Biochemist: The target is a THAP4-like heme-binding beta-barrel domain-containing protein from Verrucomicrobiota: MKSLLSALLTASLLLTSQASAADLNQHPFFKHLIGEWEAEGELKNENNDPVTVKETWTGRVDAEDTFSIEGSRTINGDTQKFTWTYTRSAATDNFEAILTGGDGQPLRFESSFTEEPLALTLKAITGNGSANISVEDTFADEGKDKDTLTSKVTFTGDQGQTTLQGTITHKKKKAP

The starting design is a 70-residue minibinder: SEELAALSFPRRVARALSINVSLGADPDDDDVEDALVELLRTFTDEELSFLRRVFNVFVGPIPERVLRRR

The two are predicted to dock like this:
């Protein structure tokens, strides 16, 4: 027979577990990404030549420390599926982000999270040094419903000059 | 060319993305296509594989005609 003391310890353990910040359903940034999204945007090079980007994607929490995005991206009439997998590092407050396209080969990004401003920043990781690719994700609205996400994409040469940049605006789809 | 091969890998990646965007905006521009082909010849096969993944994600695939000419 379980005693009243055993029941109190079990309840105390559950409350501590519920208060943990490890669950990505409670993460200040990732909790807002859960659901279905549509996006469009434009990148431009230094000559102002554009490329148009359109996306649809779904964000979900896959595990306590793992968030995933699965979707399709259309660029210049070419559509591919893609997946982002974000895994929290046990050693830092940062996430490793892995982008997988249609060929199955991963692109790795180091990410960092801030609360003021509320932002997620990705930087590409390579074996011999990084390609100077960064993505900064911020919410455009200050309300409780974070329904508009802005991705600033920047490609920089090794002397700091910007060679390609633009903004992709993501809007959360409303449930029917 | 020797000038392009002297550029650092991040610089060659950034330039390749920029040229590919220009080619997408005007696919019939032979000078832009030629510039992309010349730059891609400076990449090893491993470097090109990485570049193709970046392109697919951010700016669209490298045109197959460019890859064939490389």
């Amino acid at each position: 027979m379980k005693s009243l003391l055993s029941a109190l310890l079990t309840a105390s353990l559950l409350l501590t577990s519920q208060a943990s910040a490890a669950d990505l359903n409670q993460h200040p940034f990732f909790k807002h990404l859960i659901g279905e999204w549509e996006a469009e945007g434009e990148l431009k090079n230094e000559n102002n030549d554009p490329v148009t980007v359109k996306e649809t994607w779904t964000g979900r929490v896959d595990a306590e420390d793992t968030f995933s995005i699965e979707g399709s991206r259309t660029i210049n009439g070419d559509t591919q599926k893609f997946t982002w997998t974000y895994t929290r590092s046990a050693a830092t407050d940062n996430f490793e982000a892995i982008l997988t396209g249609g060929d199955g080969q991963p692109l790795r990004f180091e990410s960092s999270f801030t609360e003021e401003p509320l932002a997620l920043t990705l930087k590409a990781i390579t074996g011999n040094g990084s390609a100077n690719i960064s993505v900064e994700d911020t919410f455009a609205d200050e309300g409780k419903d974070k329904d508009t996400l802005t991705s600033k994409v920047t490609f920089t040469g090794d002397q700091g000059q910007t060679t390609l940049q633009g903004t992709i605006t993501h809007k959360k789809k409303k449930a029917p | 060319s020797e000038e392009l091969a002297a550029l650092s890998f991040p610089r060659r990646v950034a330039r390749a993305l920029s040229i590919n965007v220009s080619l997408g905006a005007d696919p019939d521009d032979d000078d832009v296509e030629d510039a992309l082909v010349e730059l891609l010849r400076t990449f090893t096969d491993e470097e090109l594989s990485f570049l193709r993944r970046v392109f697919n994600v951010f700016v669209g695939p490298i045109p197959e005609r460019v890859l064939r000419r490389r």

How does it sit?

Structural biologist: Every structure here is predicted, and every outcome comes from scoring those modelled interfaces rather than from measurement. Binder helix 2 runs from target D158 across F155 to N45 and D49. Helix 4 lies against a largely hydrophobic patch of target strands, including L99, L107 and I133.

Biochemist: What does the first trial, V57E, do?

Structural biologist: It scores about level with the start, which remains the parent sequence. In helix 4, valine touches target L99, and its backbone hydrogen-bonds to target R73. Glutamate keeps both, and its new contacts include a salt bridge with R73. The cost of partly burying a charge may cancel that benefit.

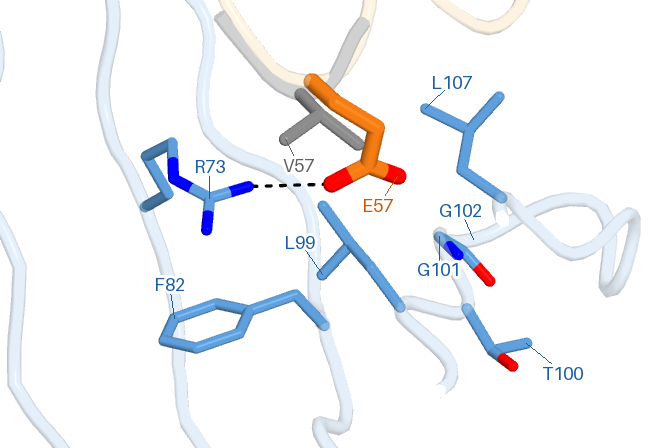
Binder V57E, with the old side chain gray, the new one orange, and target residues including R73 and L99 blue. Dashes in these pictures mark polar contacts in a single prediction; some don't hold up in repeat predictions, and the text doesn't count them.

Biochemist: And V21L, in helix 2?

Structural biologist: Predicted affinity is essentially unchanged, so valine stays. Leucine retains valine's contacts with target N45, D49, P50, V51 and L164, and also reaches K44. There seems to be room for extra bulk, but little reward.

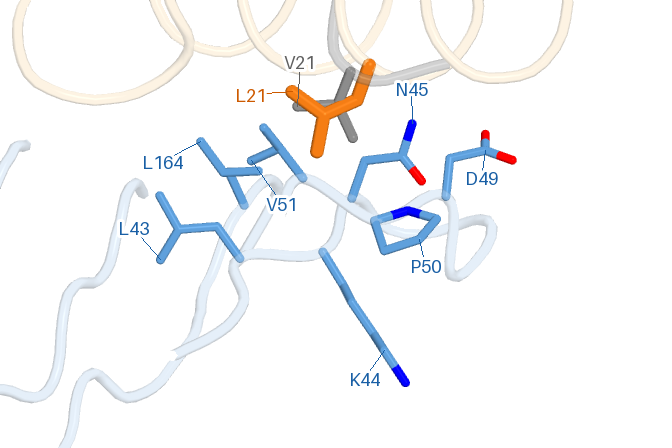
Binder V21L beside target K44, N45, D49 and V51.

Biochemist: What about V57F?

Structural biologist: That is a predicted gain, and it enters the parent sequence. Phenylalanine keeps the backbone bond and the contact with target L99, while its ring also meets target R73, F82 and W84. A larger hydrophobic side chain probably fills space that valine leaves empty.

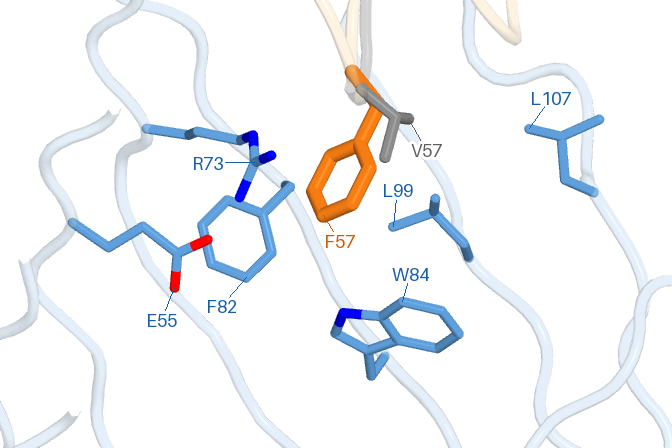
Binder V57F among target R73, F82, W84 and L99.

Biochemist: How does V59P fare?

Structural biologist: It scores far below the parent sequence and is dropped. Valine in helix 4 rests against target V51, but the proline variant cannot be placed reliably, so its contacts are unknown. Proline lacks a backbone amide hydrogen and may distort this end of the helix.

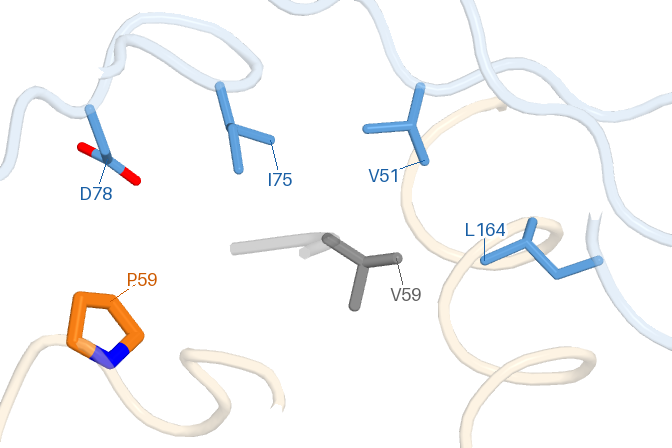
Binder V59P, laid onto the earlier design's pose, near target V51 and I75.

Biochemist: And next door, F58H?

Structural biologist: Predicted affinity decreases sharply, so phenylalanine stays. Its ring nestles among target F109, I133, V135, V153 and F155, whereas histidine reaches only I133 and F155. A smaller, polar ring probably suits this greasy pocket poorly.

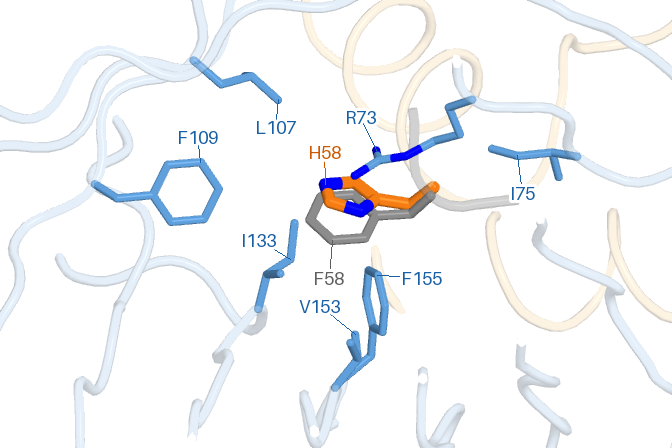
Binder F58H with target F109, I133, V153 and F155.

Biochemist: What happens with F50V?

Structural biologist: The predicted effect is roughly neutral, and the parent sequence stands. Phenylalanine in helix 4 lies against target L107 and T126, while valine only grazes L107. That packing apparently contributes little.

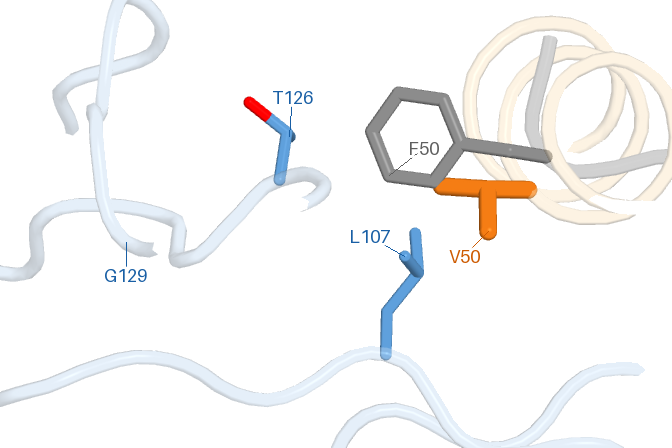
Binder F50V near target L107 and T126.

Biochemist: What does the V21N trial show?

Structural biologist: It is predicted to destabilize the complex and is not kept. Asparagine still touches target N45 and bonds to the backbone of target T163, but gives up valine's packing against D49 and V51. Binder S8 and A14 also lose contacts, suggesting that helix 2 shifts.

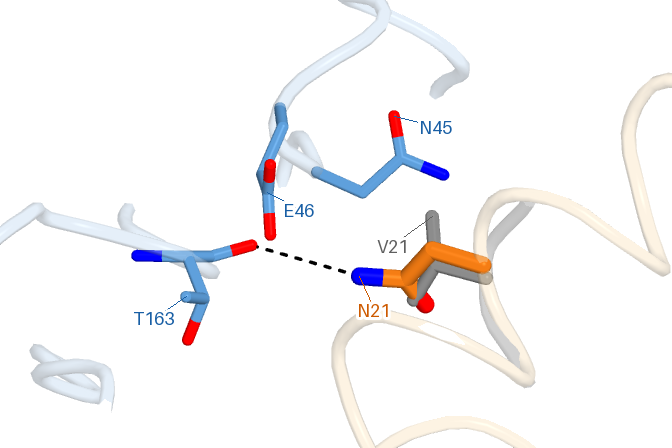
Binder V21N near target N45, E46 and T163, with the old binder laid onto the new pose.

Biochemist: How about R11T, earlier in that helix?

Structural biologist: Predicted affinity increases, and the edit is carried forward. Arginine leans on target D158, whereas threonine hydrogen-bonds to both its side chain and its backbone. Binder A14 also gains contacts with target T156 and T163. The shorter side chain may let the helix settle closer.

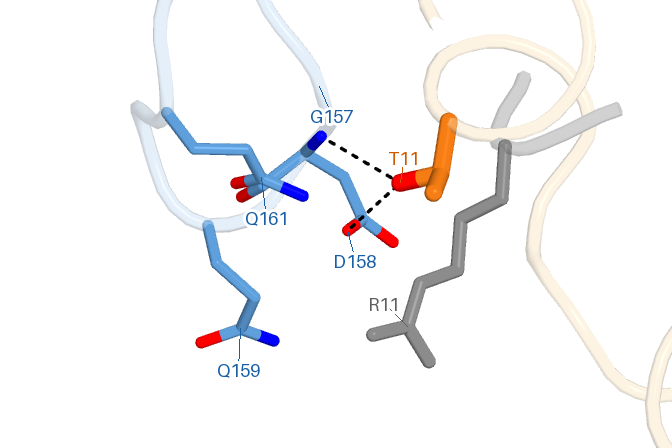
Binder R11T beside target G157, D158 and Q161.

Biochemist: What does F58V do?

Structural biologist: It brings a predicted loss and is set aside. Of the target pocket surrounding phenylalanine, valine touches only F155. Hydrophobic character without reach seems insufficient here.

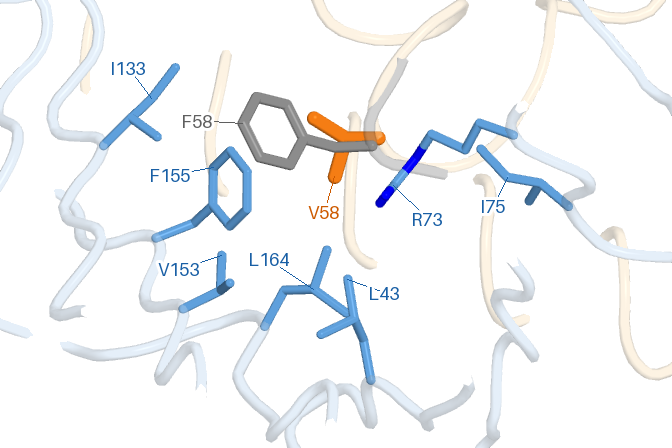
Binder F58V with target I133, V153 and F155.

Biochemist: And F57L?

Structural biologist: It scores about the same as the parent sequence, which keeps phenylalanine. Leucine loses the ring's packing against target R73, F82 and W84, but holds the backbone bond and touches target L99 and L107. An aromatic ring therefore seems optional at this position.

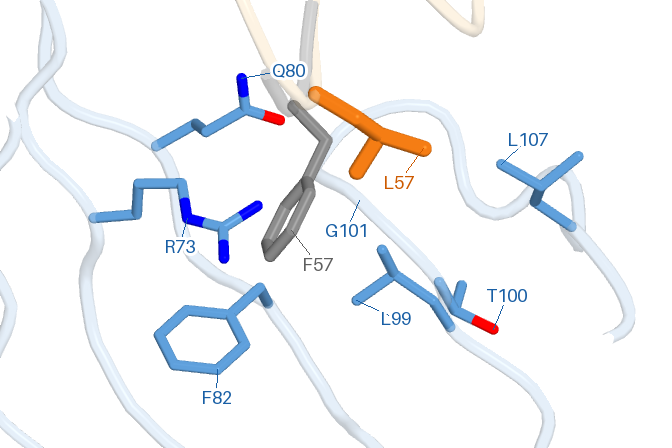
Binder F57L among target R73, F82, L99 and L107.

Biochemist: How does F58M compare?

Structural biologist: The predicted effect is negative, so phenylalanine stays again. Methionine retains only target F155 from the pocket contacts, and binder F57 loses touch with target W84. A flexible chain apparently cannot replace the broad, flat ring.

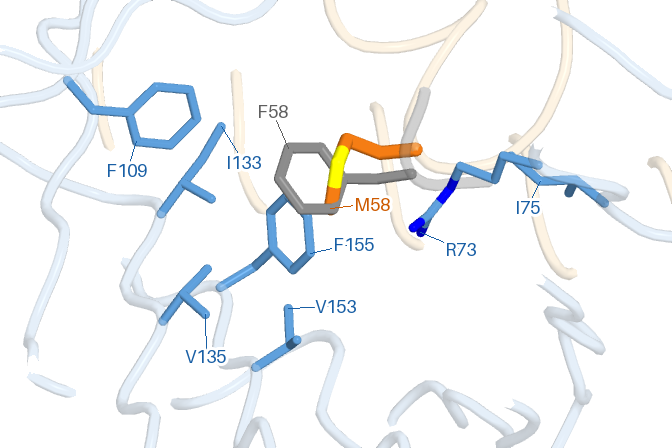
Binder F58M with target F109, I133, V135 and F155.

Biochemist: What about L17V, in helix 2?

Structural biologist: It is predicted to stabilize the complex and joins the parent sequence. Leucine touches target F155, and valine adds L164, although binder V21 loses its own contact there. Binder V54 and V59 also regain target F155 and V51, respectively. Branching close to the backbone may help both helices seat.

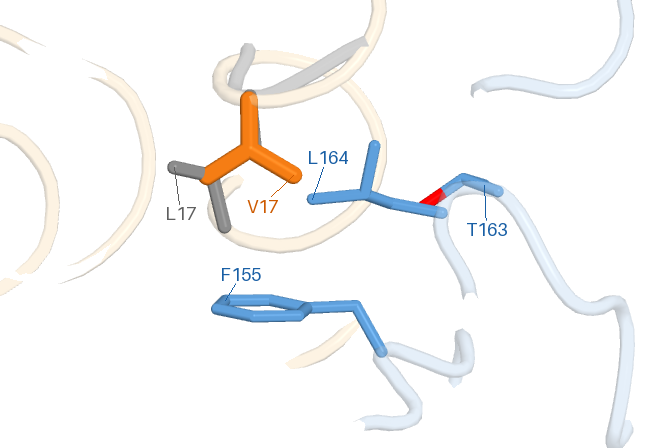
Binder L17V beside target F155, T163 and L164.

Biochemist: What happens with the reversal T11R?

Structural biologist: It scores below the parent sequence, so threonine remains. Arginine forms a salt bridge with target D158, but threonine's hydrogen bonds disappear, as does binder A14's contact with target T156. Close fit seems to matter more here than pairing charges.

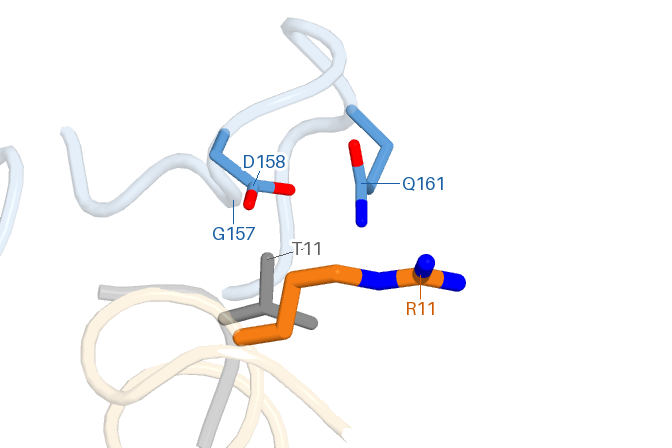
Binder T11R beside target G157, D158 and Q161.

Biochemist: And V17I?

Structural biologist: Predicted affinity holds about steady, and valine is retained. Both side chains touch target F155 and L164. Both also branch at the beta carbon, unlike leucine, which fits the idea that shape matters more than size here.

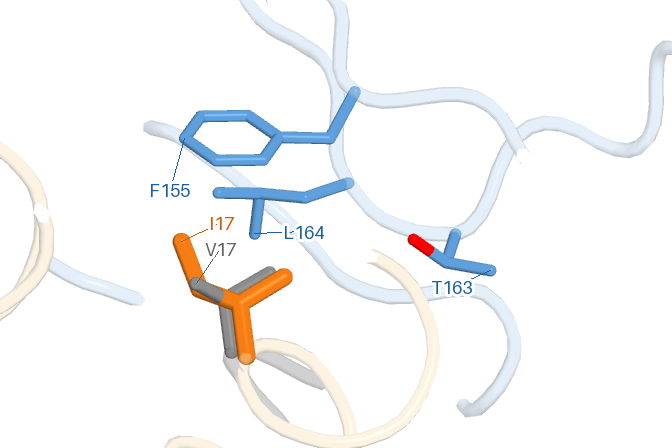
Binder V17I beside target F155, T163 and L164.

Biochemist: What does V59I change?

Structural biologist: There is no clear predicted effect, so the parent sequence stands. Isoleucine rests on target V51 just as valine does, and its extra carbon finds no new partner.

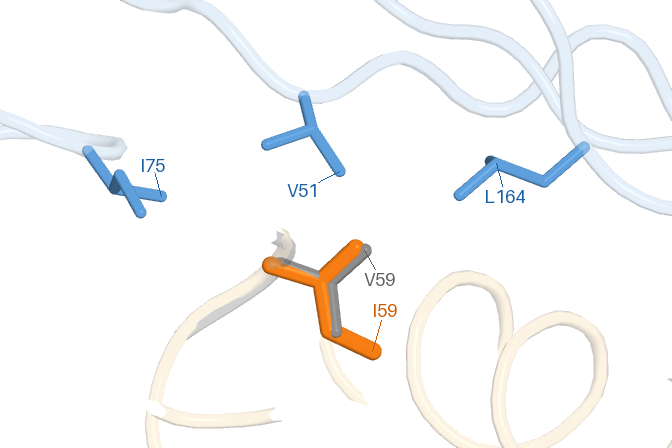
Binder V59I near target V51, I75 and L164.

Biochemist: Which design comes out best overall?

Structural biologist: The one carrying V57F, R11T and L17V, which scores far above the start and has a confidently predicted interface: SEELAALSFPTRVARAVSINVSLGADPDDDDVEDALVELLRTFTDEELSFLRRVFNFFVGPIPERVLRRR

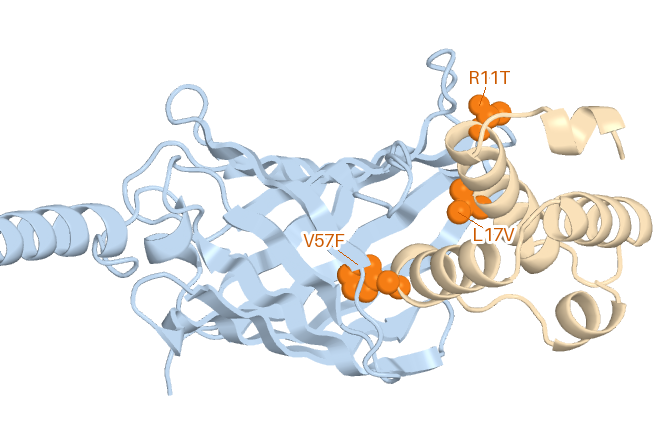
The whole final complex, with the target pale blue, the binder pale orange, and side chains that differ from the start as orange spheres.

Biochemist: So what does this target want from a binder?

Structural biologist: On binder helix 4, the predictions favor phenylalanine at 58, filling the target pocket lined by F109, I133, V135, V153 and F155. Beside it, they favor a large hydrophobic residue at 57, either phenylalanine or leucine, and accept valine or isoleucine at 59. Binder position 50 tolerates a smaller side chain.

On helix 2, they favor threonine at 11 for hydrogen bonding to target D158, a beta-branched hydrophobic residue at 17 against target F155 and L164, and valine or leucine at 21. Binder S18 and S22 hydrogen-bond to target N45, though no trial tests them.

The predictions argue against histidine, valine or methionine at binder position 58, proline at 59, asparagine at 21 and arginine at 11. Overall, they favor snug hydrophobic packing and short hydrogen-bonding side chains over added salt bridges.